Substitutions in a minibinder against a Staphylococcus hominis DJ-1/PfpI family protein

The target was a DJ-1/PfpI family protein from Staphylococcus hominis.

Target sequence: MENAFVSNKFITAICGAVDYLGKYKFLNTYQHAGNSLETLEQFSKYNSKFYFVLRQAIKDQNLVTANRTAALEFAELILKRFEFDSKEDIEKQIYM

Starting binder sequence: FKRERRRLLRRFRREVLRLRRRLRRARRRGELSKELEEELYDRQIEARKKFLIKMFKIKAKEGDPKEEVFLLVSFSNGSVEIYKLKVNN

All structures and changes in binding described here were predicted by computation, and none was measured.

1. Lys59Leu + Phe70Glu + Ser74Gly sharply decreased predicted affinity relative to the starting design and was discarded. In the binder's second helix, Leu59 lost the lysine's hydrogen bond to the backbone of target Phe82. In its first strand, Glu70 kept the backbone pairing but traded packing against target Ala4 and Lys9 for a salt bridge to Lys9. Gly74 gained a backbone hydrogen bond with target Ile14 but no longer covered Gly16 and Ala17. Lost packing may have outweighed the new polar contacts, though no substitution was isolated.

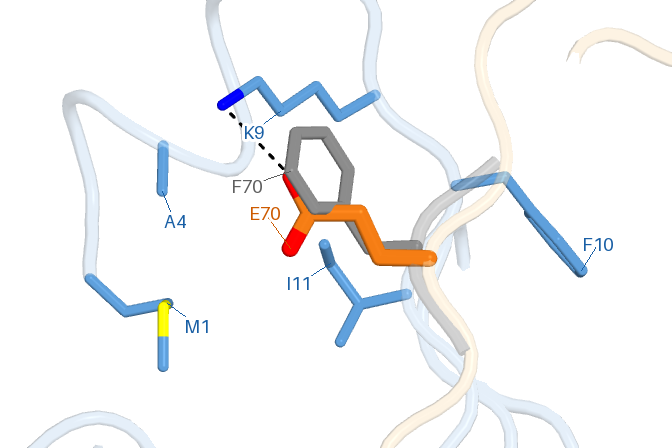
Phe70Glu, with the old side chain in gray, the new one in orange, and target residues including Ala4, Lys9 and Ile11 in blue. Dashes in these pictures mark polar contacts in a single prediction; the discussion ignores those that don't recur across predictions.

2. Arg5Ile + Glu68Gln + Leu72Ile weakened the modelled interaction and was dropped. Ile5, in the binder's first helix, still touched target Phe84 but could not hydrogen-bond to its backbone. On the first strand, Gln68 exchanged a salt bridge with target Lys9 for backbone pairing with Phe10. Ile72 gained target Ala17 but lost Tyr20, Leu21 and the pairing with Ile14, so its branching near the backbone may have fitted less well.

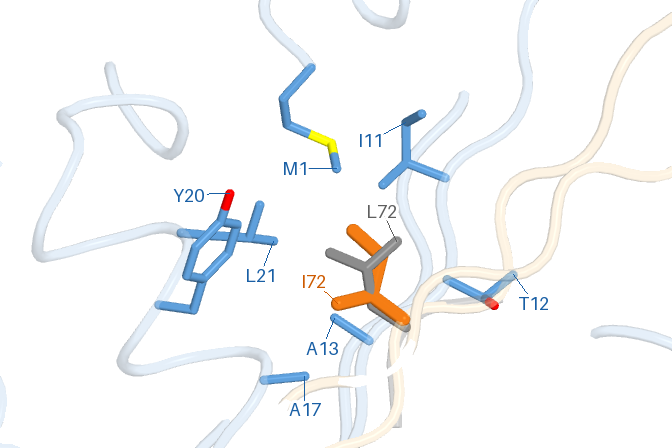
Leu72Ile beside target Met1, Thr12, Ala13, Ala17, Tyr20 and Leu21.

3. Arg5Ala had a negative predicted effect and was not kept. The arginine had rested against target Phe84 and hydrogen-bonded to its backbone, whereas alanine made no lasting contact. Binder Lys59 also stopped packing against target Phe82. A methyl group was probably too short for this position.

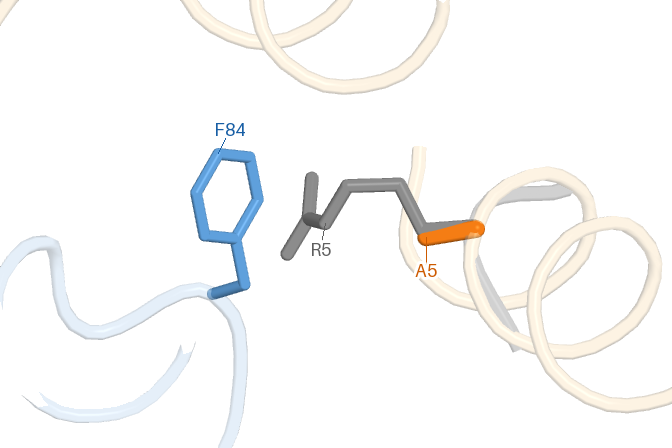
Arg5Ala beside target Phe84.

4. Phe1Pro increased predicted affinity, and this variant became the best design so far. Neither residue at the binder's N-terminus made a persistent contact with the target, so the contacts did not explain the gain.

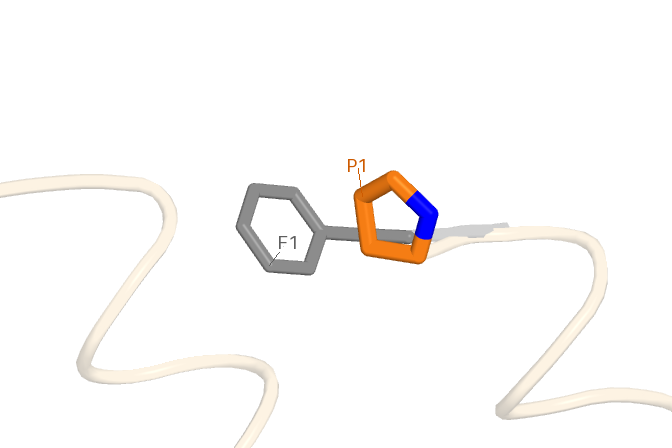
Phe1Pro, with no target residue near enough to be drawn.

5. Tyr41Phe + Met55Phe + Phe70Glu ranked lower than the best design so far and was set aside. In the second helix, Phe41 retained the tyrosine's contacts with target Arg68 and Thr69, while Phe55 reached target Leu79 as well as Phe84. Glu70 again replaced aromatic packing with a salt bridge to target Lys9. Its presence in two weaker variants suggested that this strand position preferred a ring, although it was never tested alone.

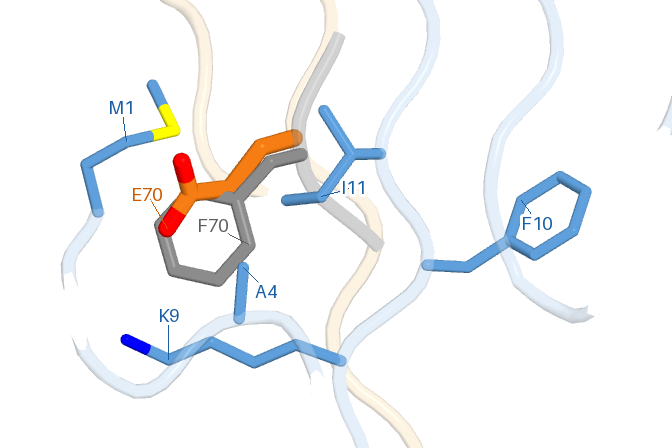
Phe70Glu near target Ala4, Lys9, Phe10 and Ile11.

6. Arg5Ile alone left predicted affinity essentially unchanged and was not adopted. Isoleucine gave up the hydrogen bond to the backbone of target Phe84 but, unlike alanine, still lay against that residue. The hydrogen bond therefore appeared dispensable.

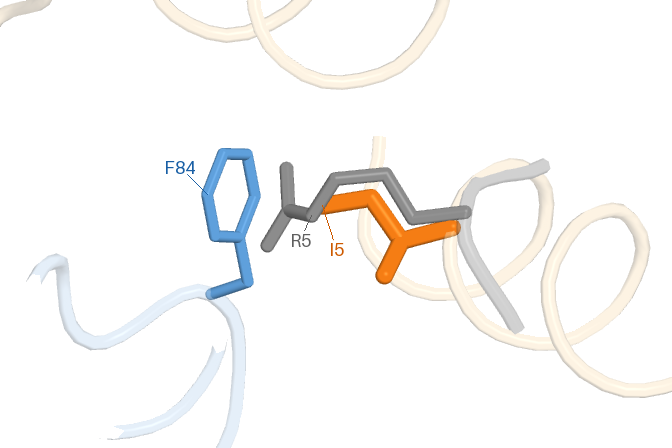
Arg5Ile next to target Phe84.

7. Arg5Ile + Met55Gln strengthened the modelled interaction, and both substitutions were carried forward. Both positions stayed in contact with target Phe84, and binder Lys59 gained a hydrogen bond to the backbone of target Glu83. Because Arg5Ile alone had been neutral, the gain pointed to Gln55, at least alongside Ile5. Its polar amide may have suited the edge of this acidic target loop.

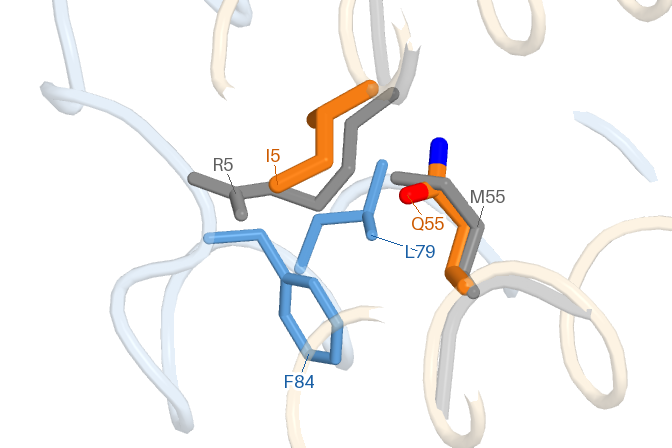
Met55Gln and Arg5Ile with target Leu79 and Phe84.

8. Leu17Asn + Arg48Ala + Asp64Glu was expected to enhance affinity and became the best design so far. In the second helix, Arg48 had lain against target Ile14, Ala71 and Phe74, whereas Ala48 only grazed Ala71. Asn17, in the first helix, brushed target Leu72, and loop position 64 stayed clear of the target. Binder Glu68 gained backbone pairing with target Phe10, and binder Val73 reached target Ile14, although some contacts elsewhere were lost. Removing a bulky, charged side chain from a hydrophobic patch may have let the strand settle, but the three substitutions were not separated.

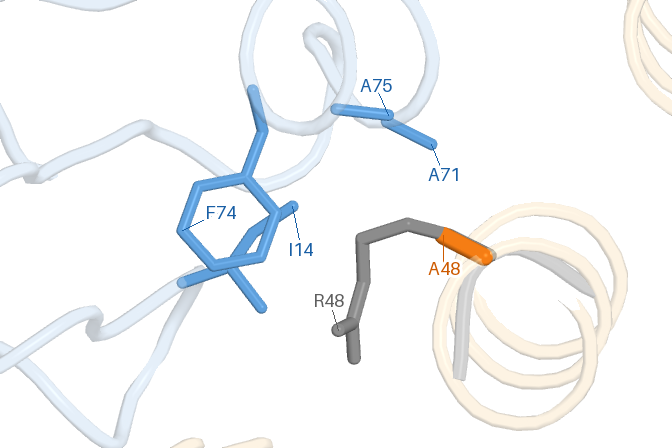
Arg48Ala facing target Ile14, Ala71, Phe74 and Ala75.

9. Arg13Gln had a neutral predicted effect and was not retained. In the first helix, glutamine lost the arginine's hydrogen bond to the backbone of target Gln93, kept contact with Ile94 and added Leu72. The new packing may have offset the lost bond.

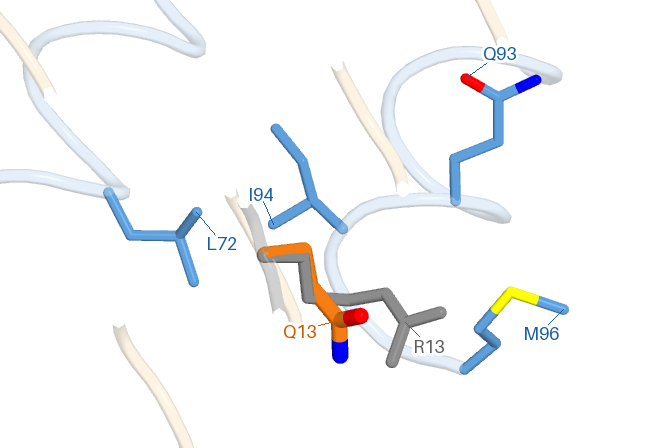
Arg13Gln among target Leu72, Gln93, Ile94 and Met96.

10. Ala26Leu + Gln55Met + Ala60Glu ranked about level with the best design so far, which stayed in place. Helical positions 26 and 60 had no stable target contact before or after. Met55 added target Leu79 to the contact with Phe84. Restoring methionine carried no evident cost here, so glutamine's earlier advantage may have depended on context or been balanced by the other substitutions.

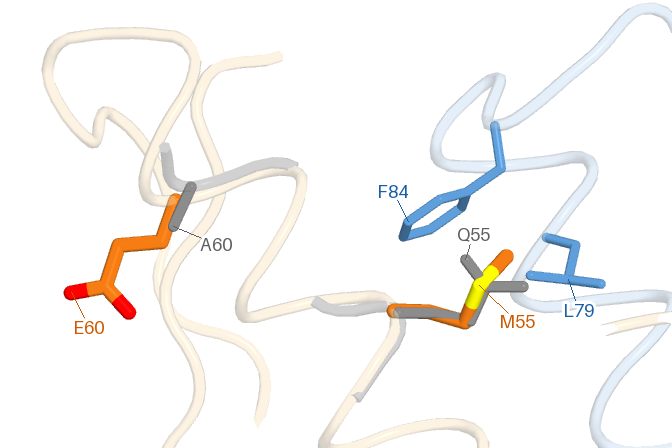
Gln55Met and Ala60Glu with target Leu79 and Phe84.

11. Ala48Val made no appreciable difference to predicted affinity, and alanine was kept. Valine sat more fully against target Ala71 and reached Phe74, but neighboring binder Leu52 lost target Ala75. The patch seemed to accept either small nonpolar residue.

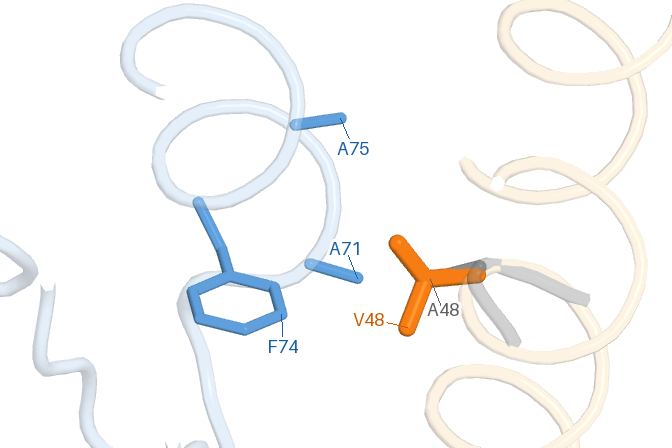
Ala48Val facing target Ala71, Phe74 and Ala75.

12. With Ile5Glu + Ala48Val, the modelled interaction was about as strong as before, and neither substitution was adopted. Val48 again met target Ala71 and Phe74, while Glu5 only skimmed target Phe84. Close hydrophobic packing at binder position 5 thus appeared unnecessary in this setting, despite the earlier cost of alanine.

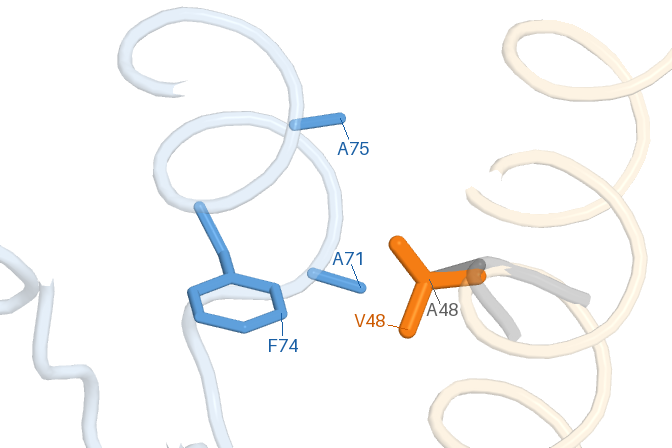
Ala48Val with target Ala71, Phe74 and Ala75.

13. Val73Phe neither increased nor decreased predicted affinity noticeably and was not kept. On the first strand, the ring preserved the contact with target Ile14 and extended to Phe74. However, binder Leu71 lost that same target phenylalanine, and binder Val69 lost target Phe10. The added bulk apparently just redistributed the packing.

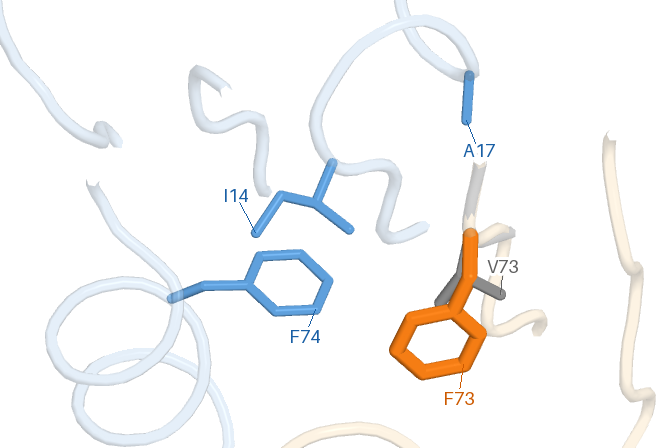
Val73Phe near target Ile14, Ala17 and Phe74.

14. Glu67Gln was expected to leave affinity much the same and was not carried forward. At this first-strand position, the salt bridge to target Arg81 became a hydrogen bond, and glutamine also touched target Asn8. A neutral polar partner for the arginine seemed sufficient.

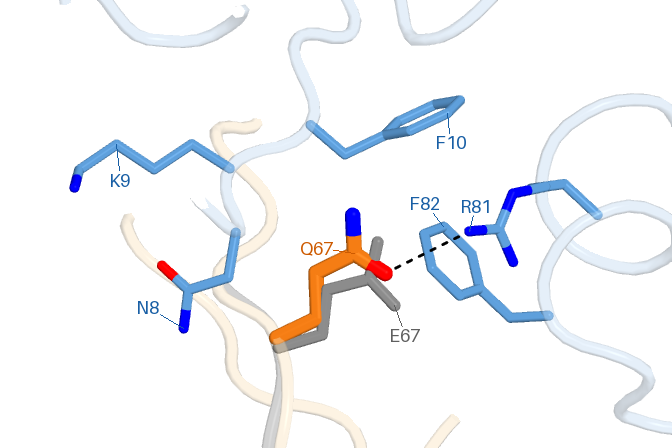
Glu67Gln beside target Asn8, Arg81 and Phe82.

15. The predicted effect of Asn17Gln was negligible, so asparagine remained. The longer amide reached toward target Ile94 as well as Leu72, but both contacts were marginal, consistent with a position at the rim of the interface.

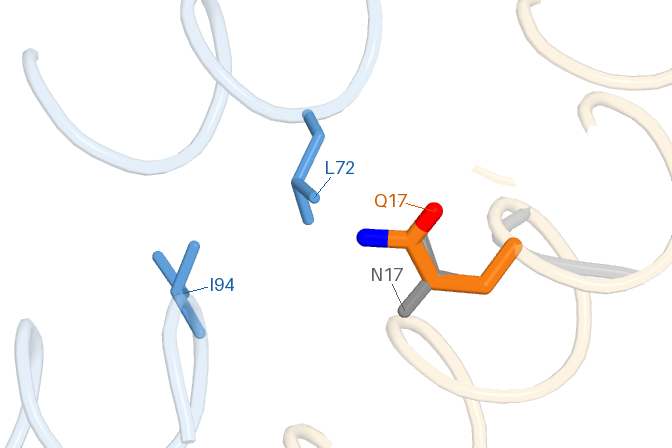
Asn17Gln near target Leu72 and Ile94.

16. Phe70Tyr ranked roughly equal to the best design so far and did not replace it. Tyrosine preserved both the packing against target Lys9 and Ile11 and the backbone pairing with Phe10 and Thr12. This fitted the inference that the ring was useful, while the hydroxyl added nothing evident.

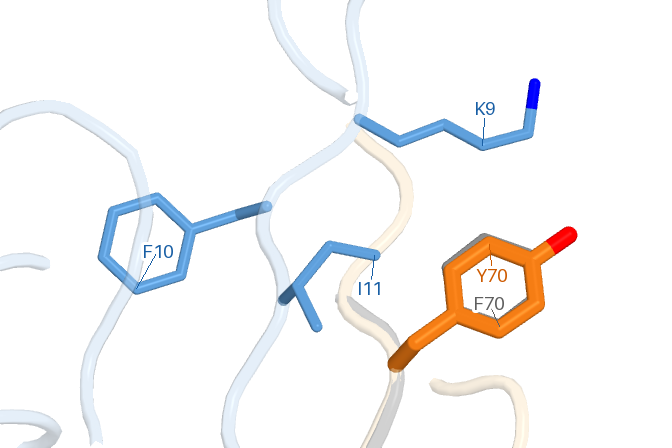
Phe70Tyr alongside target Lys9, Phe10 and Ile11.

17. Gln55Met + Phe56Tyr + Val87Tyr decreased predicted affinity and was rejected. In the second helix, Phe56 had contacted target Ile78, Phe82 and Phe84, but Tyr56 retained only Phe82. Met55 shifted from target Phe84 to Leu79 and Phe82, while Tyr87, on the second strand, kept the valine's contact with target Phe82. A hydroxyl at position 56 may have been poorly accommodated in this hydrophobic cluster, although its effect was not isolated.

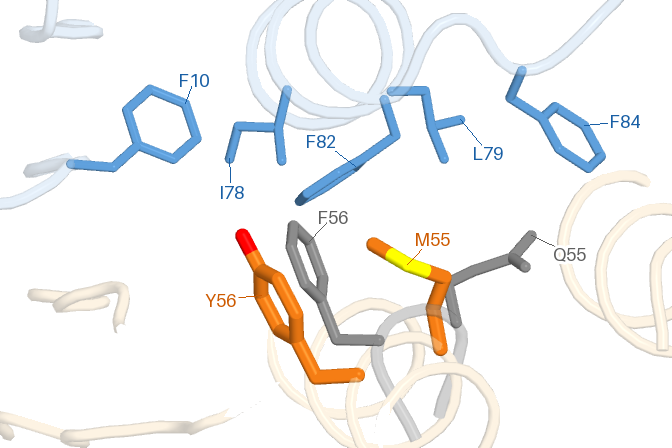
Phe56Tyr and Gln55Met among target Ile78, Leu79, Phe82 and Phe84.

18. Leu9Val + Phe56Tyr + Leu71Ser made the modelled interaction weaker and was discarded. In the first helix, the smaller Val9 still reached target Leu79, Gln93 and Ile94. Tyr56 again lost target Phe84, as did binder Gln55. On the first strand, Ser71 replaced hydrophobic contact with target Phe74 by a hydrogen bond to Thr12. Added polarity at nonpolar sites was a plausible cause, but any of the substitutions could have contributed.

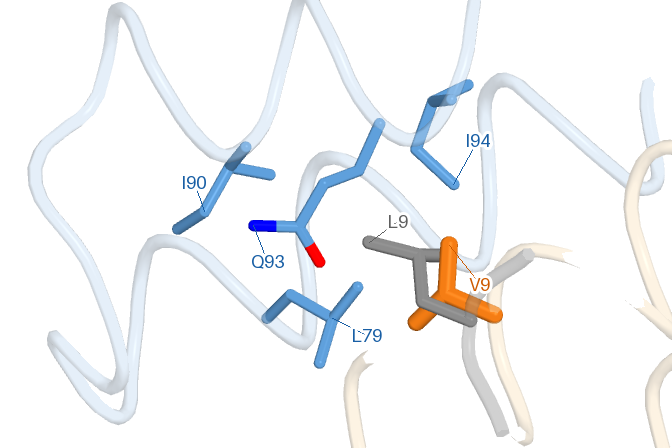
Leu9Val beside target Leu79, Ile90, Gln93 and Ile94.

The best design overall was variant 8, which carried Phe1Pro + Arg5Ile + Leu17Asn + Arg48Ala + Met55Gln + Asp64Glu. It ranked far higher than the starting design, and its interface was predicted with confidence.

Final binder sequence: PKREIRRLLRRFRREVNRLRRRLRRARRRGELSKELEEELYDRQIEAAKKFLIKQFKIKAKEGEPKEEVFLLVSFSNGSVEIYKLKVNN

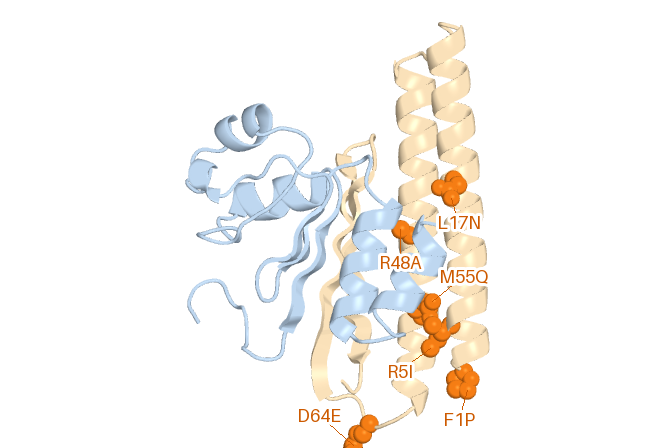
The final complex, with the target in pale blue, the binder in pale orange, and side chains that differ from the start as orange spheres.

The predictions favored a binder that paired a strand with the target's backbone and covered the adjacent hydrophobic surface with two helices. Binder residues 68, 70 and 72 paired with target Asn8, Phe10, Thr12 and Ile14. The preferred designs had phenylalanine or tyrosine at 70, leucines at 71 and 72, and serine at 74. On the helices, nonpolar Leu9, Phe12, Ile45, Phe51, Leu52 and Phe56 supplied much of the packing, with Phe56 set among target Ile78, Phe82 and Phe84. Binder Lys2, Arg6 and Arg20 formed salt bridges with acidic target residues but were never varied, and either glutamate or glutamine at 67 served target Arg81.

The predictions also favored proline at binder position 1 and, less certainly, glutamine at 55 and a small nonpolar residue at 48. They disfavored alanine at 5. Glutamate at 70 and tyrosine at 56 each recurred in weaker variants, and isoleucine at 72, serine at 71 and glycine at 74 each appeared in one, so the case for avoiding them rested on combined substitutions. Enlarging the final side chains at 17, 48 or 73 to reach more of the target brought no predicted gain.